# Nanobody substitutions against a bacterial glutaredoxin

A protein surface that mixes nonpolar and charged side chains poses two problems at once: a binder has to cover the nonpolar groups and also compensate for the water it strips from the polar ones. The target here, a bacterial glutaredoxin, offered such a surface on a helical stretch and its neighbouring loops. All structures and outcomes described here were predicted by a model, and none was measured in an experiment.

Target sequence: MIMITIYTKNNCPYCIRAKDLLNKRKLEYKEINISENPELLEEMLEKSQGMKTMPQIFIDEKHIGGCDDLYKYDEDVGFDMK

Starting nanobody sequence: EVQLVESGGGVVQPGGSLRLSCAASGFTLSKRDMYWYRQAAGIERELIASILTDGSLNYVDSVKGRFTISRDNSENTMYLQMNSLRAEDTGLYYCATPRGEPGSEDFVWGQGTLVTVSS

Predicted structure:
């Protein structure tokens, strides 16, 4: 039972692509959209050590990175062995 | 030489339909993620629909069920079928694709095609 958190914003193509991968793997995730609450941007920056690009993805509180990093994680590690 | 040209915009009554085209040149459309954006006067461009390289479709809630994105690879063209149009859909519609490798934040944009929904 892994917990996936994805920080997104409105109008974000890579957020769409990242969520598409998670949906295809039938993974549940918590989406935190920072466009609707600026205080959530501060939370993301703190957890990502200042990374401002979107999306930012965490698995079990471990910072994975952005969309490209999620795809690499899927390729290198995968989710069905969790 | 990578270019996108939108067409199909026009004036339509509320409840009407339009089909937008995005003709691509200089690259193979099916090998890149493709996006539709729109921009109303005085507002930032809004991402509304995407078709990914594997054919996956994504829509924002405001257009879900009313707009359908598709592509015709033999014509190297993407389409946006817009049904049940509302005044709020008025704006300049653009197609876009990443300029380089997947994950690039630099996009190629078309010039846009104007859609006006008025009674």
């Amino acid at each position: 039972m892994i917990m996936i958190t994805i920080y997104t914003k409105n109008n974000c193509p890579y957020c769409i692509r990242a969520k598409d991968l998670l949906n295809k793997r039938k993974l549940e995730y918590k989406e935190i959209n920072i466009s609707e609450n600026p205080e959530l941007l501060e939370e993301m920056l703190e957890k990502s050590q200042g990374m401002k690009t979107m999306p930012q993805i965490f698995i079990d509180e471990k910072h994975i990175g952005g969309c490209d990093d999620l795809y690499k994680y899927d390729e290198d590690v995968g989710f069905d062995m969790k | 030489e990578v270019q996108l040209v939108e067409s199909g915009g026009g004036v339509v009554q509320p409840g009407g339909s339009l089909r937008l085209s995005c003709a691509a040149s200089g690259f193979t459309l099916s090998k890149r993620d493709m996006y539709w954006y729109r921009q109303a006067a005085g507002i930032e461009r809004e991402l509304i629909a995407s078709i990914l390289t594997d054919g996956s479709l994504n829509y924002v809630d405001s257009v879900k069920g009313r707009f359908t994105i598709s592509r015709d690879n033999s014509e190297n063209t993407m389409y946006l079928q817009m049904n049940s149009l509302r005044a709020e859909d008025t704006g300049l519609y653009y197609c876009a694709t990443p300029r380089g490798e997947p994950g690039s934040e630099d996009f190629v944009w078309g010039q846009g095609t104007l859609v006006t929904v008025s009674s």

Residues are numbered sequentially along each chain, not by an antibody scheme. Each substitution was made in the nanobody, on the best design so far, and was judged against that design.

Design 1. Leu52→Thr, in CDR2, ranked worse than the start and was dropped. It put a shorter, more polar side chain in place of leucine. Neither nanobody could be placed reliably on the target, so contacts could not explain the result.

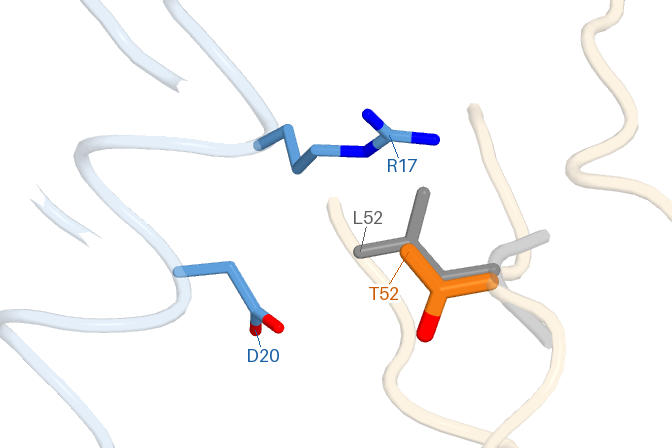
Leu52→Thr, with the old side chain in gray, the new one in orange, and target Arg17 and Asp20 in blue. These views use one predicted model apiece and draw its polar contacts as dashes; the discussion ignores those that don't recur across predictions.

Design 2. With Tyr35→Asp in CDR1, predicted affinity decreased, and the start was retained. An aromatic ring gave way to a small acid, but the binding geometry was uncertain both before and after.

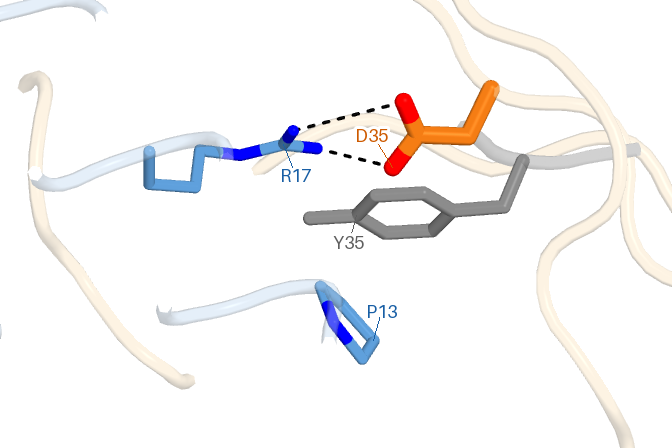
Tyr35→Asp, shown with target Pro13 and Arg17.

Design 3. Pro98→Asp, in CDR3, ranked about the same as the start and was not kept. The model settled on no clear arrangement with either the rigid proline or the charged aspartate.

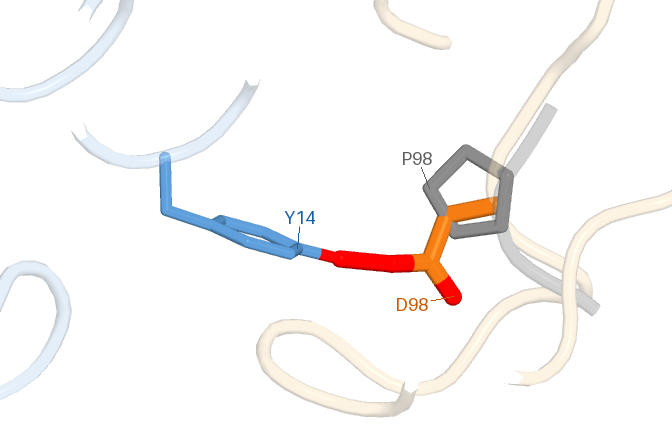
Pro98→Asp, shown with target Tyr14.

Design 4. Tyr35→Phe left the ranking essentially unchanged and was not adopted. The ring stayed and the hydroxyl went, and there was still no dependable complex from which to read contacts.

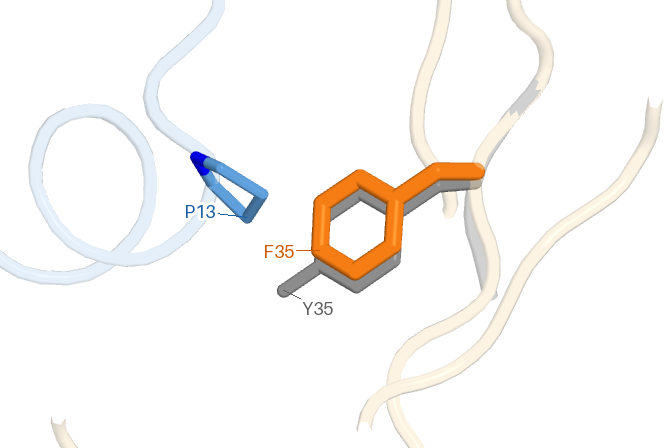
Tyr35→Phe, shown with target Pro13.

Design 5. Asp54→Asn, in CDR2, ranked far better and became the best design so far. The nanobody now took up a defined position, with Asn54 hydrogen bonded to target Asp20. Aspartate and asparagine are nearly the same size, but the amide is neutral and can donate a hydrogen bond. The substitution probably replaced repulsion between two carboxylates with a favorable pairing.

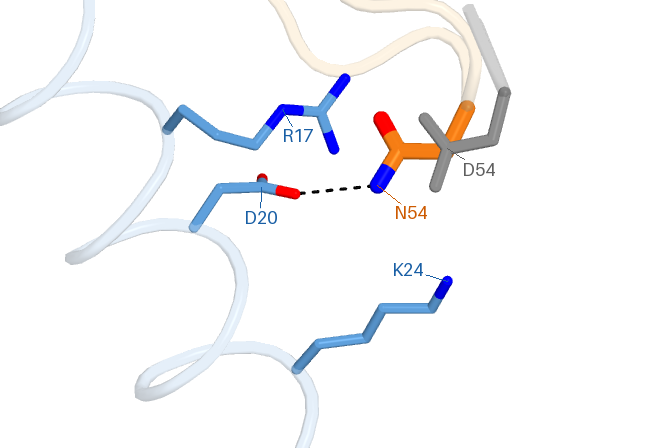
Asp54→Asn, shown with target Arg17, Asp20 and Lys24.

Design 6. Glu105→Lys, in CDR3, ranked level with the Asn54 design, and glutamate stayed. Glu105 had only grazed target Tyr14, and the lysine only grazed target Thr53. So little contact may explain why reversing the charge made no clear difference in this background.

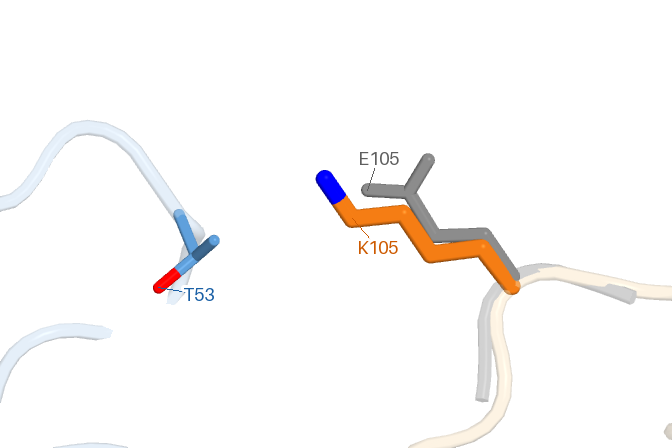
Glu105→Lys, shown with target Thr53.

Design 7. Pro98→Asp, now made alongside Asn54, was predicted to diminish binding and was set aside. The proline had rested against target Tyr14, whereas aspartate found no lasting partner. The hydrogen bond from binder Thr53 to target Arg17 also disappeared. A substitution that had been neutral in the start thus carried a cost, perhaps because there was now a defined interface to disturb.

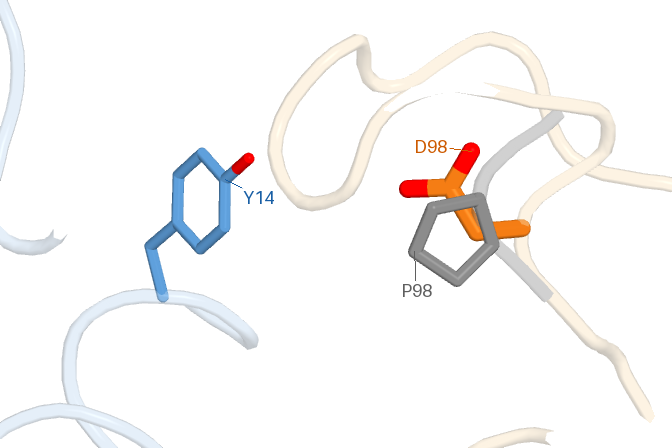
Pro98→Asp, drawn with Tyr14 of the target.

Design 8. Leu52→Gln ranked far lower and was discarded. Leucine had nestled against target Ile16, Arg17 and Asp20, and with glutamine the nanobody had no reliable placement. Although two of those target residues are charged, their side-chain carbons can form a nonpolar surface with Ile16, which likely suited leucine better than an amide.

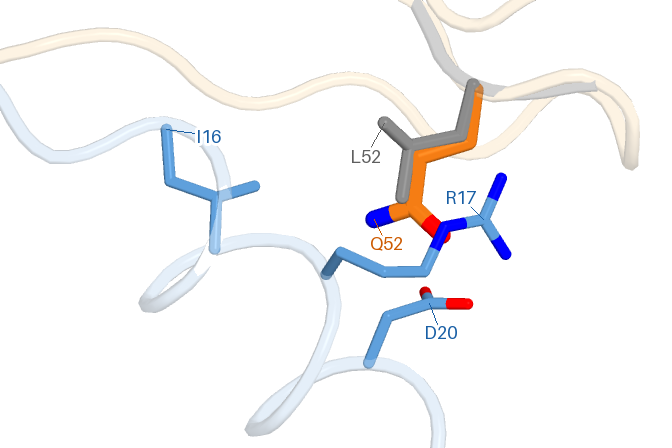
Leu52→Gln laid onto the earlier design's pose, with target Ile16, Arg17 and Asp20.

Design 9. Predicted affinity decreased sharply with Pro98→Ala, so proline was kept. Where the proline ring had met target Tyr14, the alanine variant gave no trustworthy complex. Alanine offers less surface and leaves the backbone freer, and either effect could have unsettled CDR3.

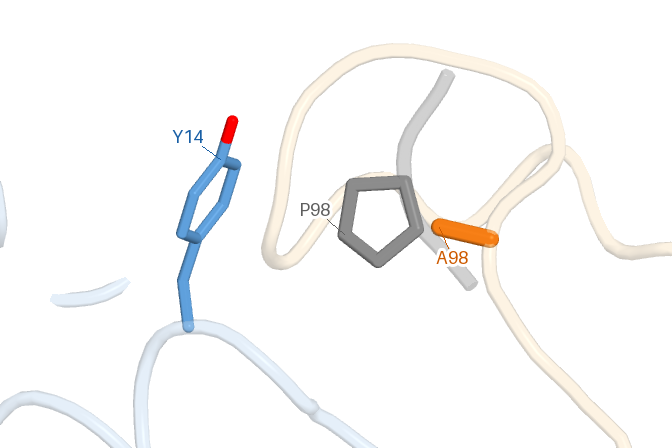
Pro98→Ala, shown with target Tyr14.

Design 10. Ser50→Phe, in CDR2, ranked far worse and was not carried forward. Serine had made only slight contact with target Ile16. A phenyl ring can pair well with isoleucine, yet the model could no longer position the nanobody with confidence, which suggested too little room for the ring.

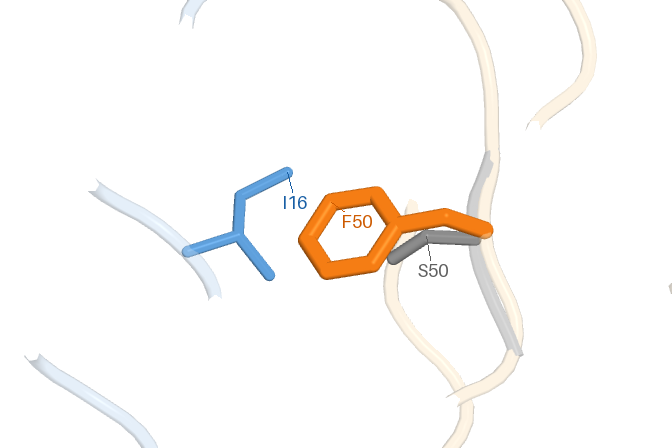
Ser50→Phe laid onto the earlier design's pose, with target Ile16.

Design 11. Leu52→Ile was predicted to diminish binding greatly and was dropped. Leucine's packing against target Ile16, Arg17 and Asp20 gave way to an uncertain binding mode. Isoleucine is just as large and nonpolar but branches nearer the backbone, so this position appeared to depend on shape as well as hydrophobicity.

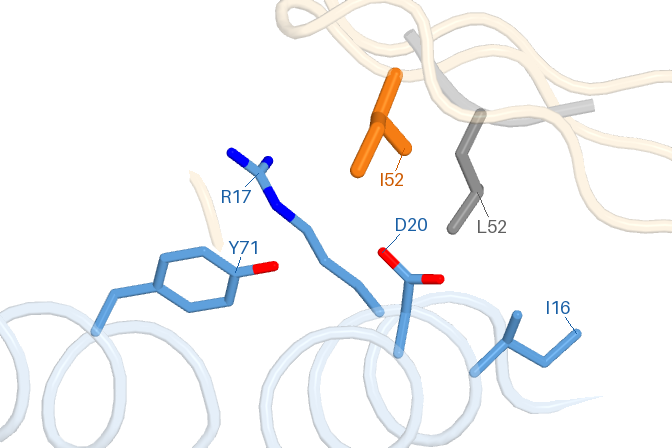
Leu52→Ile, shown with target Ile16, Arg17, Asp20 and Tyr71.

Design 12. Tyr35→Trp made no appreciable difference to the ranking, and tyrosine remained. Both rings lay against target Pro13, although the variant lost the hydrogen bond between binder Thr53 and target Arg17. Together with the phenylalanine and aspartate variants, this suggested that an aromatic ring mattered more than which ring it was.

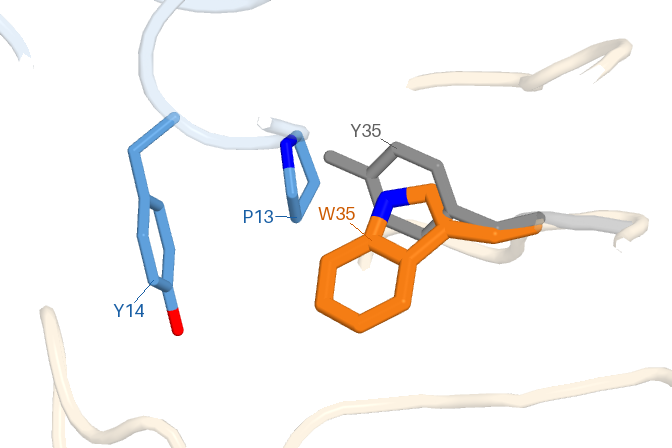
Tyr35→Trp, shown with target Pro13 and Tyr14.

Design 13. With Phe107→Leu in CDR3, predicted affinity increased greatly, and this became the best design so far. Phenylalanine had contacted target Pro13 and Tyr14, while leucine contacted only Pro13. The gains appeared elsewhere: binder Tyr35 formed a hydrogen bond to the backbone of target Pro13 and packed against target Ile16, and framework Tyr37 formed a hydrogen bond to the backbone of target Asn11. The smaller side chain may have let this face of the nanobody settle closer.

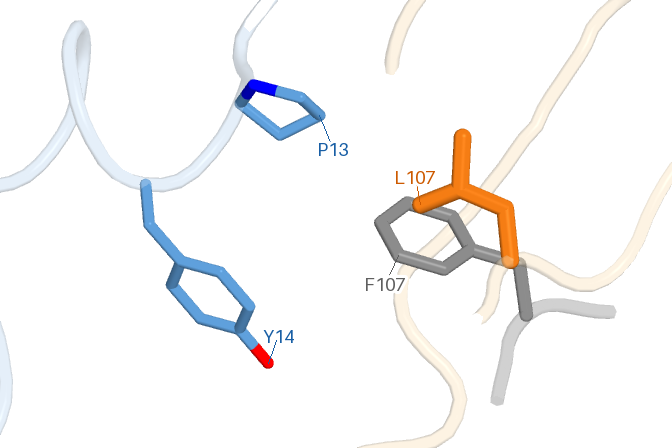
Phe107→Leu, shown with target Pro13 and Tyr14.

Design 14. Asn58→Trp, in CDR2, ranked far lower than the design carrying Asn54 and Leu107, and was rejected. Asparagine had sat against target Ile16, but with tryptophan no dependable arrangement emerged. As at position 50, crowding near Ile16 was a plausible cause.

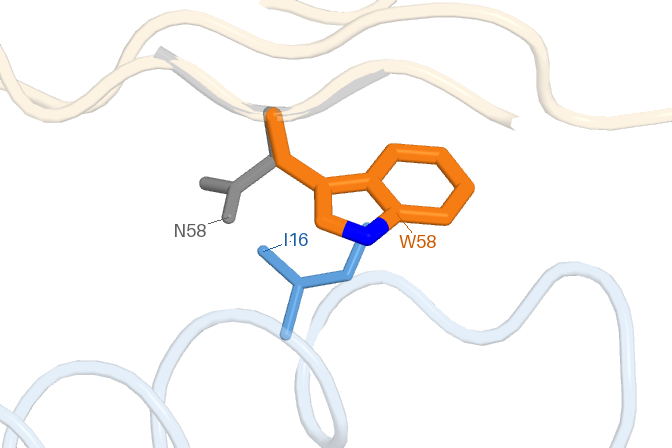
Asn58→Trp laid onto the earlier design's pose, with target Ile16.

Design 15. Pro98→Asp, this time in the Leu107 background, ranked worse and was not kept. Proline's contact with target Tyr14 again went unreplaced. Binder Tyr35 also lost its hydrogen bond to the target Pro13 backbone and its contact with Ile16, and binder Leu52 came away from target Arg17. The modelled disturbance therefore reached all three CDRs.

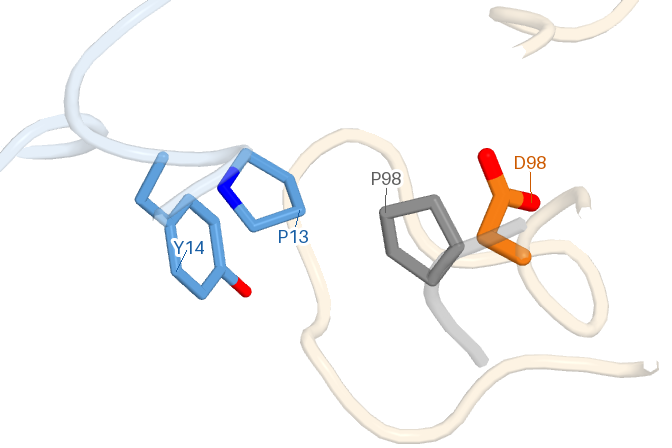
Pro98→Asp, shown with target Pro13 and Tyr14.

Design 16. Glu105→Leu decreased predicted affinity, so glutamate was retained. In this background Glu105 had formed a salt bridge with target Lys9, lain against target Thr53 and accepted a hydrogen bond from the backbone of target Met54. Leucine packed against target Tyr14 and Thr53 but could make neither polar interaction. The backbone of binder Ser104 gained a hydrogen bond to target Tyr14, while binder Tyr35 lost contact with target Ile16. Glutamate was much more engaged than when lysine was tried, which probably explained why replacing it now mattered.

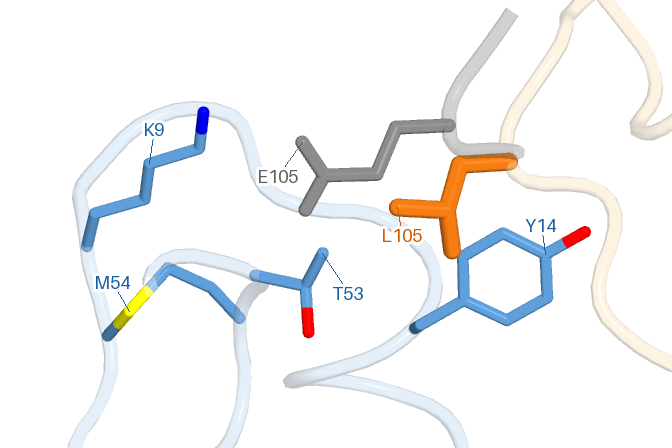
Glu105→Leu, shown with target Lys9, Tyr14, Thr53 and Met54.

Design 17. Pro98→His ranked about equal to the best design so far and did not replace it. Histidine kept the contact with target Tyr14 and added one with Pro13. However, binder Tyr35 and Tyr37 lost their hydrogen bonds to the target backbone, and Tyr35 no longer packed against target Ile16. The local gain may have offset these losses.

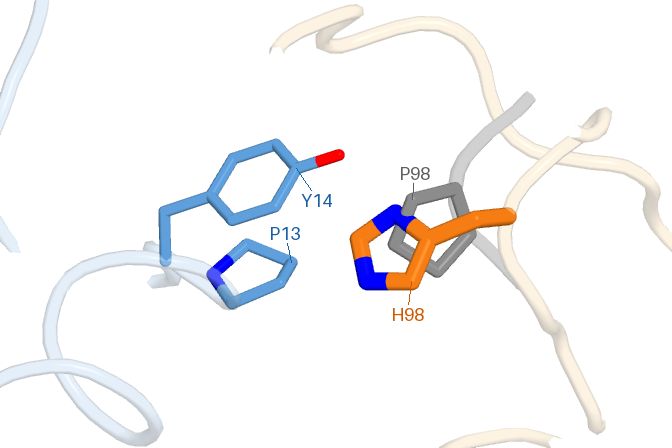
Pro98→His, shown with target Pro13 and Tyr14.

Design 18. Ser56→Ala, in CDR2, ranked lower and was set aside. The serine hydroxyl had hydrogen bonded to target Asp20 and Lys24, both of which alanine merely brushed. A hydroxyl can donate to an acid while accepting from an amine, which suits this pair. A new hydrogen bond from binder Glu44 to target Asn11 apparently did not make up the loss.

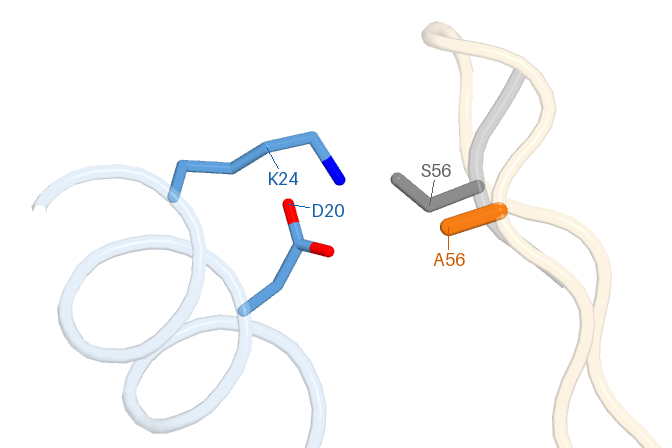
Ser56→Ala, shown with target Asp20 and Lys24.

Design 19. Pro98→Tyr ranked far worse and was dropped. Unlike proline, tyrosine held no stable contact with target Tyr14 or any other target residue. Binder Tyr35 and Tyr37 lost the same interactions as in the histidine variant, here with nothing gained in return. The larger ring may not have fitted where proline and histidine did.

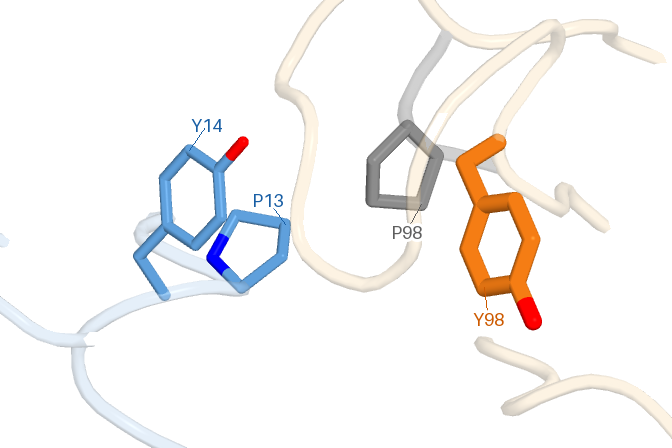
Pro98→Tyr, shown with target Pro13 and Tyr14.

The best design overall was design 13, which carried Asp54→Asn and Phe107→Leu. It ranked far better than the start, and its interface was predicted with moderate confidence.

Final nanobody sequence: EVQLVESGGGVVQPGGSLRLSCAASGFTLSKRDMYWYRQAAGIERELIASILTNGSLNYVDSVKGRFTISRDNSENTMYLQMNSLRAEDTGLYYCATPRGEPGSEDLVWGQGTLVTVSS

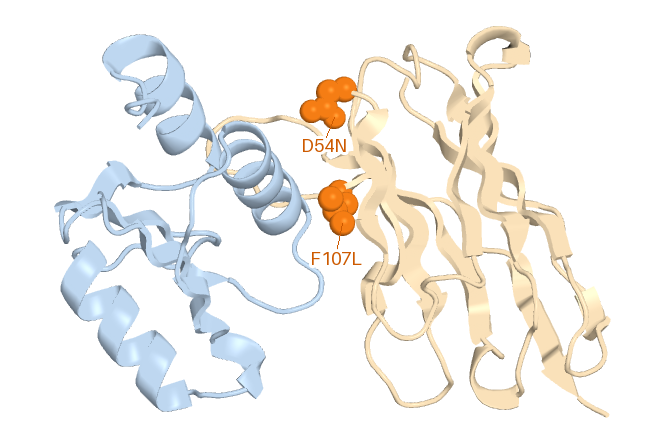
The whole final complex, with the target in pale blue, the nanobody in pale orange, and Asn54 and Leu107 as orange spheres.

Against the charged part of the target helix, the predictions favored complementary polar groups: a neutral donor, Asn54, facing target Asp20, and a hydroxyl, Ser56, bridging target Asp20 and Lys24. Binder Asp33 and Thr53 engaged target Arg17 through a salt bridge and a hydrogen bond, though neither was varied. Position 52 favored leucine, which outranked threonine, glutamine and even isoleucine.

Around target Pro13, Tyr14 and Ile16, the predictions favored close fit over bulk: an aromatic residue at binder position 35, leucine at 107 and proline at 98, where only histidine kept pace once the interface was defined. In the target's loops, they favored binder Glu105 reaching Lys9 and the Met54 backbone. Framework Tyr37 and the backbones of binder Arg45 and Leu47, all left unvaried, hydrogen bonded to target Asn11. The choices to avoid, by these predictions, were an acid at binder position 35 or 54, large rings at 50, 58 or 107, loss of the polar contacts at 56 and 105, and any residue at 98 that gave up contact with target Tyr14.